The target is a bacterial DUF4351 domain-containing protein, or possibly one domain of it: MRYVTSVERIGYARGHQEGLAEGWRVEAVALVRKLLQRRVGMLPPVLDQRLEALSVDEFEALSEALLDFSALGDLEQWLAQP

The starting design is a 71-residue minibinder: QKKKKKKKKKKKAASDDDEDEAIVLALLFFMRRFKALKAEAKKGGENDEVVDDIIRAQRKAFRAARNFLDN

Here is the predicted structure of the unmutated complex.
């Protein structure tokens, strides 16, 4: 017989996961990802991972640039050249 | 002459580009404010409660914008 003690085991082990800044970043990344998907379609995992690593300054620049994207290649070129 | 050569969209789709532009503008304001708050916190003497409230409000706004785009 095998089963896990539910949500309590996972939730409490990570209940002190912080910080307001990390939550802010998670939501900002999710929003930028959504905007990109609307313009260029699904993102390959490699590019998605690159998005998660960008600094706030780089996210700012990307957010302005994405309004001009029309294809995935535009995102690829942007990420290859800062 | 202040005529910005903004891309002239010959077939402007209904509201999708306008929605994206409005959301990007809000996102840029929030990112710039977030950076300023971090720079002030580096110097010390920051009011933690006010900073925390601002960050929470921005998180909520990002989430609401994403949910709006999902619908």
């Amino acid at each position: 017989m095998r089963y896990v003690t539910s949500v309590e085991r996972i939730g409490y082990a990570r209940g002190h996961q912080e910080g307001l800044a990390e939550g802010w970043r998670v939501e900002a990344v999710a929003l930028v990802r959504k905007l990109l998907q609307r313009r260029v379609g699904m993102l390959p995992p490699v590019l998605d991972q690159r998005l998660e690593a960008l600094s706030v300054d780089e996210f700012e620049a990307l957010s302005e640039a994405l309004l001009d994207f029309s294809a995935l290649g535009d995102l690829e070129q942007w990420l290859a050249q800062p | 002459q202040k005529k910005k050569k903004k891309k002239k969209k010959k077939k402007k789709a209904a509201s999708d580009d306008d929605e994206d532009e409005a959301i990007v503008l809000a996102l840029l304001f929030f990112m710039r404010r977030f950076k300023a708050l971090k720079a002030e916190a580096k110097k010390g003497g920051e009011n933690d409660e006010v900073v925390d409230d601002i960050i929470r409000a921005q998180r909520k706004a990002f989430r609401a914008a994403r949910n709006f785009l999902d619908n």

The binder lays two helices across a helical site on the target. Target residues Leu20, Trp24, Leu31, Leu35 and Leu67 provide a nonpolar surface, bordered by basic Lys34, Arg38 and Arg39 and by acidic Glu27, Asp57, Glu60 and Glu64. Every structure and binding effect here is computed, not measured. Each candidate carries mutations in the binder and is compared with the baseline, the best design so far.

Mutating Met31 to Ile is predicted to make binding tighter. Both side chains lie against the target's Trp24, Phe59 and Glu60, so the gain may come from filling that space with a stiffer, branched residue. Nearby contacts also shift: binder Val24 reaches target Leu66, while binder Phe34 leaves target Val56. Ile31 joins the baseline.

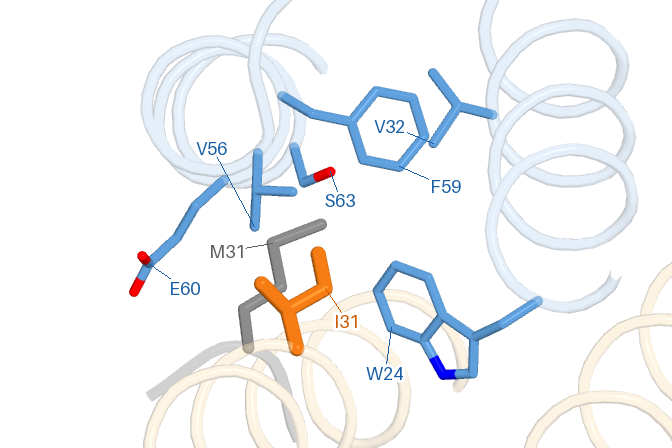
Met31 to Ile, with the old side chain in gray, the new one in orange and target residues, including Trp24, Phe59 and Glu60, in blue. Only one of the repeated predictions is pictured each time, with dashes for its possible hydrogen bonds; the text follows the consensus of the predictions, so the two can differ.

Together, Glu19 to Leu, Leu28 to Ile, Ile55 to Thr and Arg59 to Phe are expected to leave the binder less tightly bound. Position 19 gives up its salt bridge to target Arg38, and position 28 loses touch with target Glu60. Thr55 still meets the target's Leu20 and Trp24, but offers them a smaller, more polar surface. Any of these could contribute, and none of the mutations is kept.

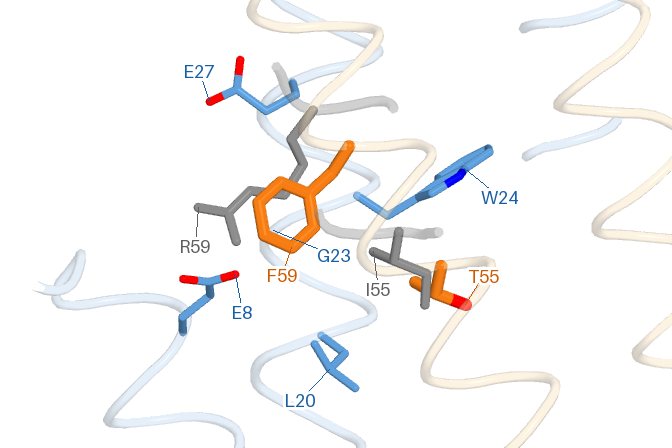
Arg59 to Phe and Ile55 to Thr, near target Leu20, Gly23, Trp24 and Glu27.

With Asp17 to Glu and Gln58 to Tyr, the modelled binder holds the target less firmly. The salt bridge from position 17 to target Arg39 disappears, as does the hydrogen bond from position 58 to target Trp24. Neither replacement finds a lasting partner. Glutamate preserves the charge, but polar contacts also depend on reach and direction. The baseline stands.

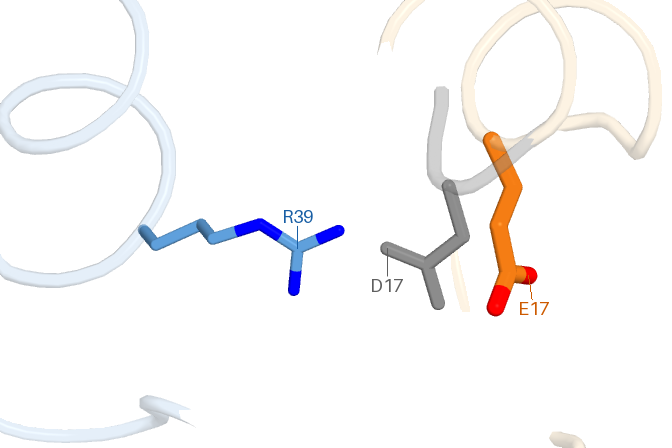
Asp17 to Glu, shown with target Arg39.

Adding Glu19 to Tyr and Lys38 to Met should make binding tighter, according to the prediction. The contacts do not explain why: position 19 loses its salt bridge to target Arg38, and neither new residue touches the target consistently. That bridge appears dispensable, at least in this combination. Both mutations are carried forward.

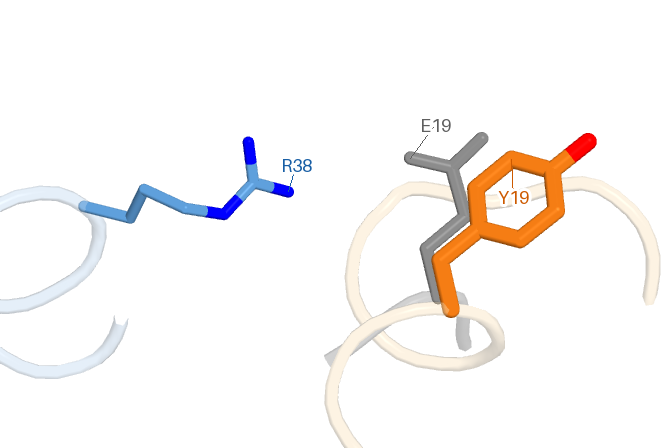
Glu19 to Tyr, shown with target Arg38.

Arg59 to Lys is predicted to leave the binder bound about as tightly. Lysine rests on the target's Gly23 and Trp24 just as arginine does, which suggests that the hydrocarbon stem they share is enough for this contact. The baseline keeps Arg59.

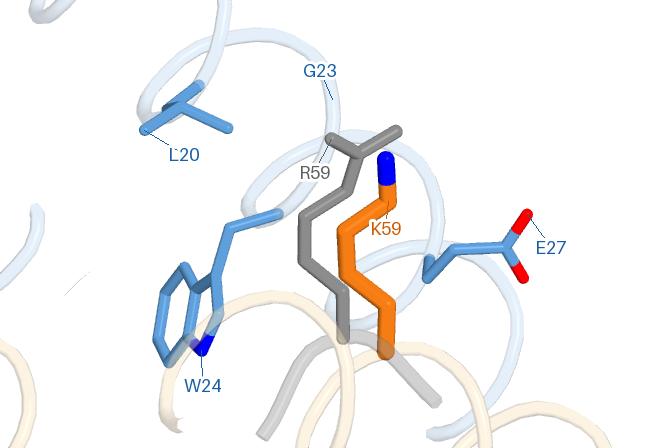
Arg59 to Lys, beside target Leu20, Gly23, Trp24 and Glu27.

With Asp52 to Glu, the binder is computed to hold the target about as firmly. Glutamate stays against target Leu20 and adds a hydrogen bond to target His16. A new hydrogen bond can be worth little when its partners must give up water to form it, which may be the case here. The mutation is not adopted.

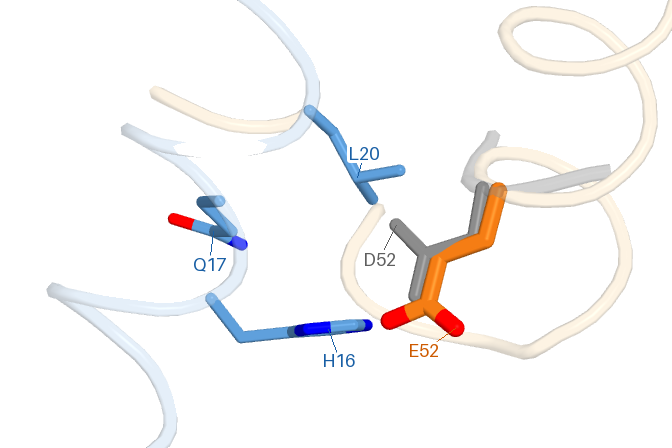
Asp52 to Glu, near target His16, Gln17 and Leu20.

Changing Asp16 to Pro should make little difference to predicted binding. In the baseline, Asp16 only grazes target Arg38, and proline does the same. Proline often disrupts helices, but it may be tolerated here because it sits near the beginning of the first one. Asp16 stays.

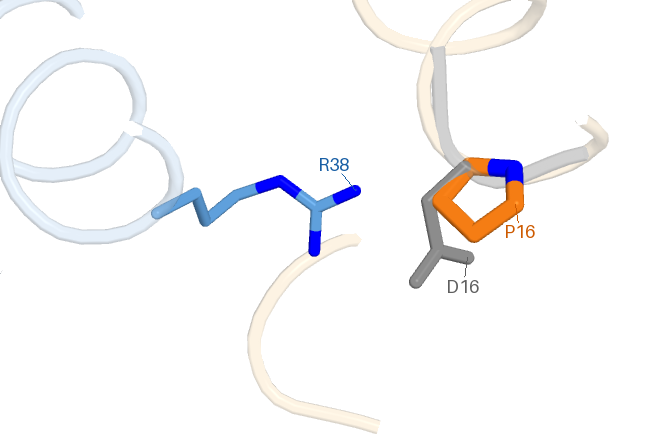
Asp16 to Pro, shown with target Arg38.

Arg56 to Lys is expected to leave binding essentially as tight as before. Arginine leans on target Leu20, whereas lysine only brushes it, so this particular contact seems to contribute little. The baseline is unchanged.

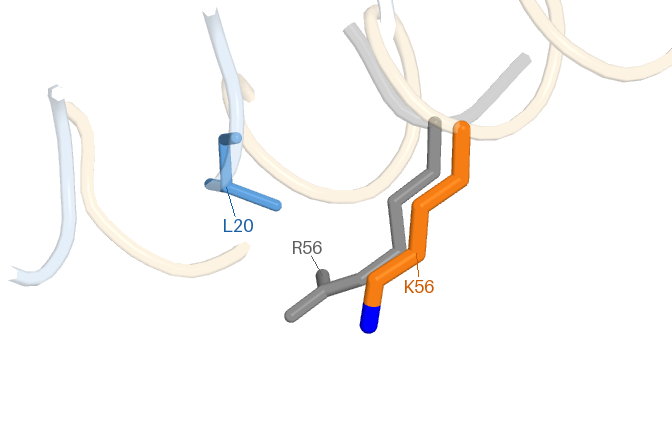
Arg56 to Lys, shown with target Leu20.

With Ile23 to Thr and Phe34 to Tyr, the binder's predicted hold is far weaker. Thr23 still touches target Leu31 and also reaches target Leu35, while Tyr34 keeps target Trp24 but loses target Ala21. Each mutation brings a hydroxyl group to a largely nonpolar surface, where burying it is plausibly costly. Their effects cannot be separated, and both are dropped.

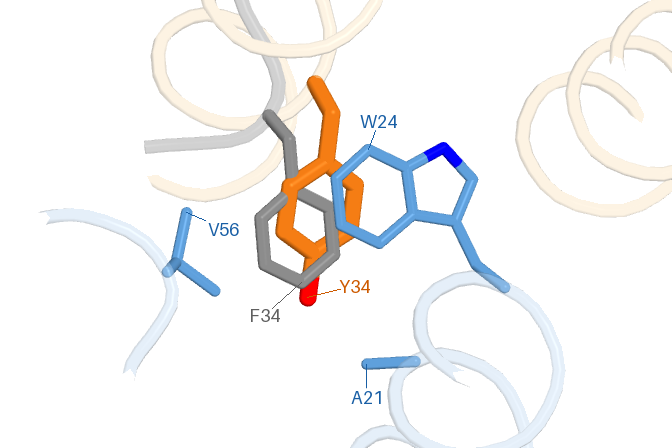
Phe34 to Tyr, near target Ala21, Trp24 and Val56.

Introducing Glu21 to Arg, Val24 to Ile, Ile31 to Phe and Asp52 to Gln is predicted to make binding far weaker. Yet the contacts expand: Phe31 additionally reaches the target's Ala28, Val32 and Val56, Ile24 picks up target Leu35, and Gln52 hydrogen bonds to target His16. However, Arg21 puts a positive charge close to target Arg39, and the ring at position 31 may crowd a space that suits isoleucine. Repulsion or strain could outweigh the extra contact. The candidate is set aside.

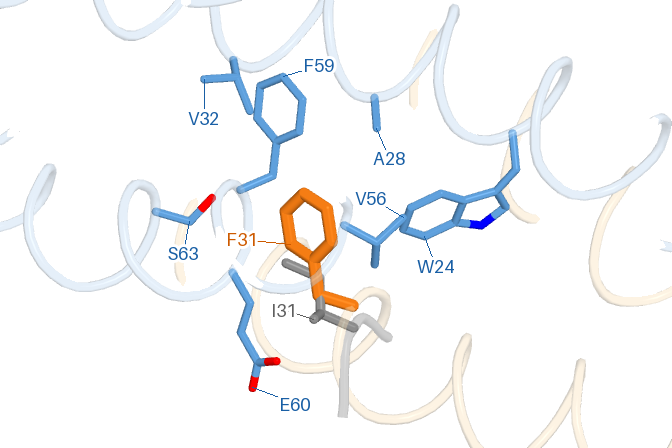
Ile31 to Phe, among target residues including Trp24, Ala28, Val32, Val56 and Phe59.

Glu46 to Leu and Arg59 to Lys leave the modelled binder about as tightly bound. Position 46 lies in a loop and has no stable contact with the target in either form. Lys59 again covers the target's Gly23 and Trp24, this time touching its Glu27 as well. Neither mutation is retained.

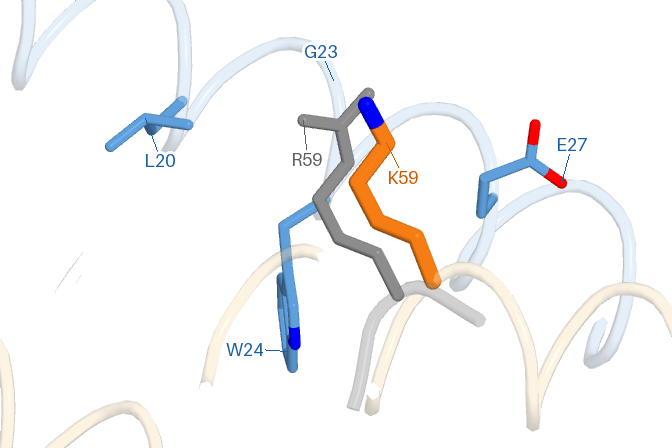
Arg59 to Lys, with target Leu20, Gly23, Trp24 and Glu27.

With Asp20 to Trp and Ile55 to Phe, the binder is expected to hold the target less firmly. Tryptophan spreads over the target's Leu35, Arg39, Leu66 and Leu67, but the salt bridges from Asp20 to target Arg38 and Arg39 are gone. Position 55 also loses target Trp24. A likely reading is that added bulk does not repay the lost charge pairing and fit. The baseline remains.

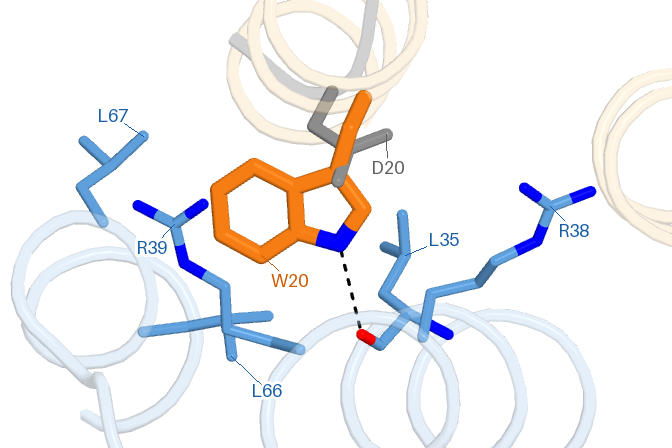
Asp20 to Trp, near target Leu35, Arg38, Arg39, Leu66 and Leu67.

Combining Leu37 to Val, Asp48 to Pro, Asp52 to Glu and Phe62 to Met is predicted to make binding tighter. Met62 meets the same target residues as the ring it replaces, Trp24, Glu27, Ala28 and Leu31, and its flexible chain may fit them more comfortably. Binder Leu27 also regains a contact with target Leu31 that the starting design has. Val37 and Pro48 make no lasting contact, though they could affect the binder's own shape. Glu52 hydrogen bonds to target His16, but it is neutral when tried alone, so the gain probably needs at least one of the others. All four enter the baseline.

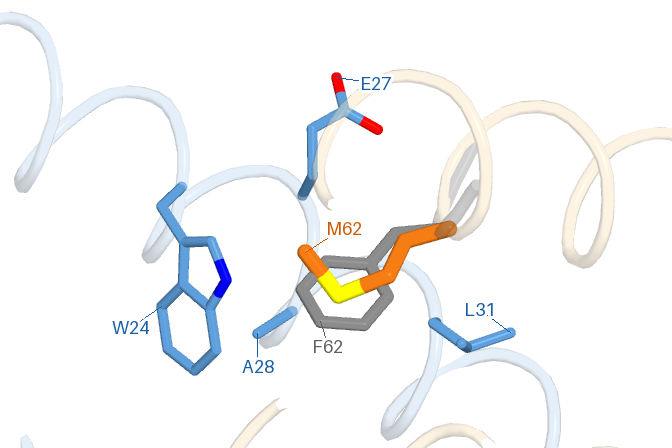
Phe62 to Met, against target Trp24, Glu27, Ala28 and Leu31.

Phe34 to Val, Met38 to Ser, Arg59 to Ser and Leu69 to Trp are expected to leave the binder far less tightly bound. Position 34 loses the target's Ala21 and Val56, and Ser38 lacks the contact with target Gln17 that Met38 makes in the current baseline. Ser59 no longer reaches target Glu27, while Trp69 shifts from the target's Leu35 and Arg38 toward its Leu31. Binder Ile31 and Gln58 also lose their contacts with target Trp24, suggesting that the disturbance spreads into the heart of the interface. None is kept.

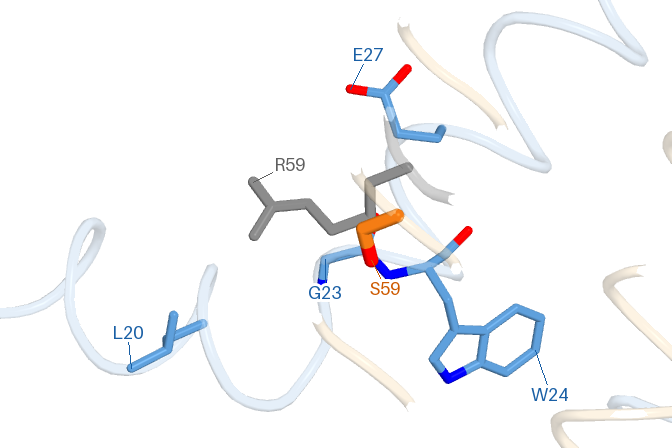
Arg59 to Ser, beside target Leu20, Gly23, Trp24 and Glu27.

With Phe34 to His, the binder is computed to hold the target less firmly. Histidine keeps target Trp24 but loses target Ala21 and Val56. This single mutation isolates the position, and it suggests that a smaller, more polar ring cannot replace the nonpolar surface of phenylalanine. The candidates carrying tyrosine or valine here are consistent with a preference for Phe34, which stays.

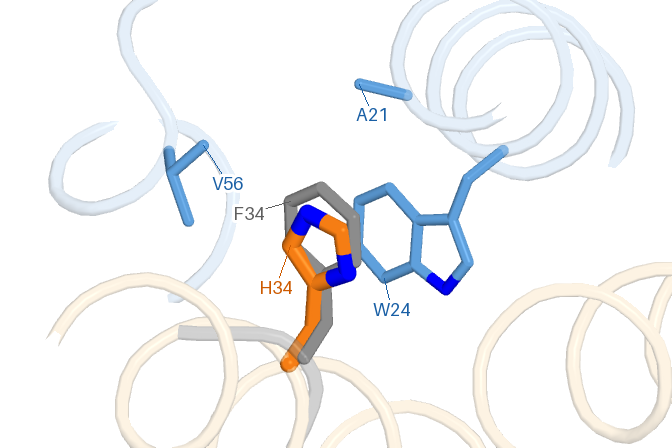
Phe34 to His, near target Ala21, Trp24 and Val56.

Adding Lys8 to Leu, Val50 to Thr, Glu52 to Asp and Arg59 to Met should make little difference to computed binding. Positions 8 and 50 do not engage the target. Asp52 preserves the contacts with target His16 and Leu20, and Met59 those with target Gly23, Trp24 and Glu27. A positive charge therefore seems unnecessary at position 59. The baseline is unchanged.

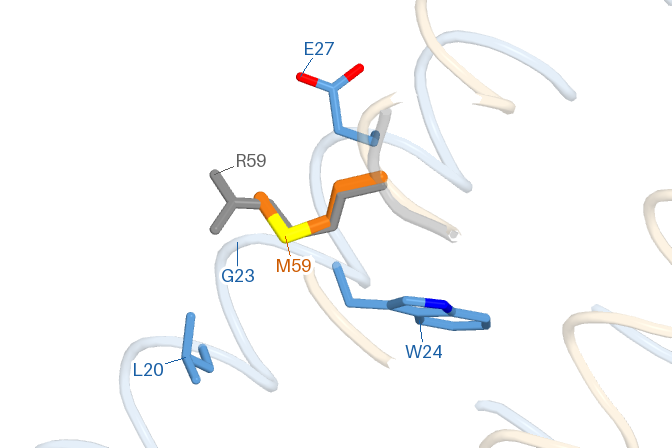
Arg59 to Met, beside target Leu20, Gly23, Trp24 and Glu27.

Phe34 to Val, Lys35 to Tyr, Met62 to His and Leu69 to Gln are predicted to leave the binder far less tightly bound. This candidate cannot be placed reliably on the target, so its contacts are unknown. In the baseline, Lys35 forms salt bridges with target Asp57 and Glu60, and the other three positions supply nonpolar packing. Removing that charge while shrinking the packing residues or making them polar may undermine both helices' grip at once. The mutations are discarded.

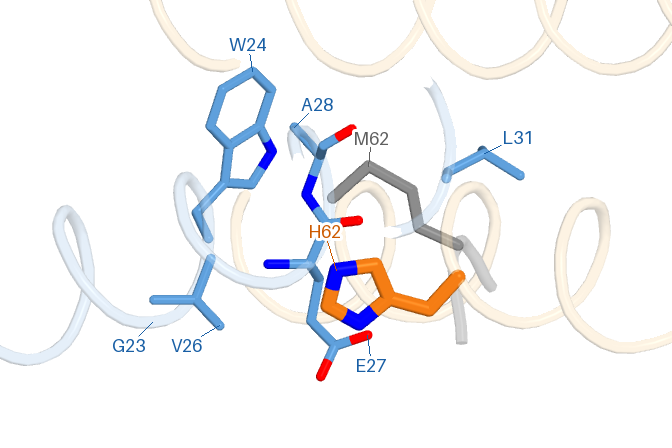
Met62 to His, with the candidate overlaid on the baseline's pose, near target Trp24, Glu27, Ala28 and Leu31.

The best design overall carries Glu19 to Tyr, Met31 to Ile, Leu37 to Val, Lys38 to Met, Asp48 to Pro, Asp52 to Glu and Phe62 to Met. Its interface is modelled with confidence, and it is predicted to bind far more tightly than the starting design.

Its sequence is: QKKKKKKKKKKKAASDDDYDEAIVLALLFFIRRFKAVMAEAKKGGENPEVVEDIIRAQRKAMRAARNFLDN

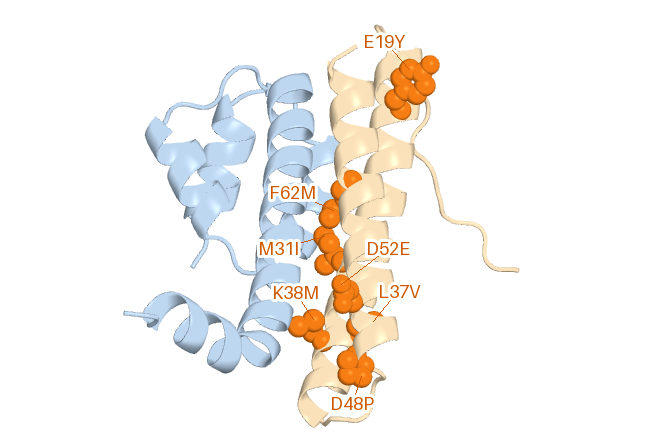
The whole final complex, with the target in pale blue, the binder in pale orange and side chains that differ from the start as orange spheres.

Against this target, the predictions favor a closely fitted nonpolar core. Binder Ile31, Phe34, Ile55 and Met62 surround target Trp24, and binder Gln58 hydrogen bonds to it. The clearest evidence is for isoleucine over methionine at 31 and phenylalanine over histidine at 34, since the other core positions change only in groups. Aliphatic side chains at binder positions 23, 24, 27 and 69 extend the core over the target's Leu31, Leu35, Leu66 and Leu67.

Around that core, the favored designs keep complementary charges. Binder Asp17 and Asp20 face the patch formed by target Arg38 and Arg39, and binder Arg32 and Lys35 face target Asp57, Glu60 and Glu64. On the second helix, Arg63 and Arg66 pair with target Glu27, and Asp70 with target Lys34. There is more freedom at binder position 52, which accepts either acid, at 56, which accepts arginine or lysine, and at 59, where arginine, lysine and methionine fare alike.

The predictions disfavor candidates that make core residues smaller and more polar, put bulkier rings at binder positions 20, 31, 55, 58 or 69, or bring positive charge near target Arg39, although most of these warnings come from combined mutations. Extra contacts alone are a poor guide to predicted affinity, and fit and matching chemistry appear to matter more.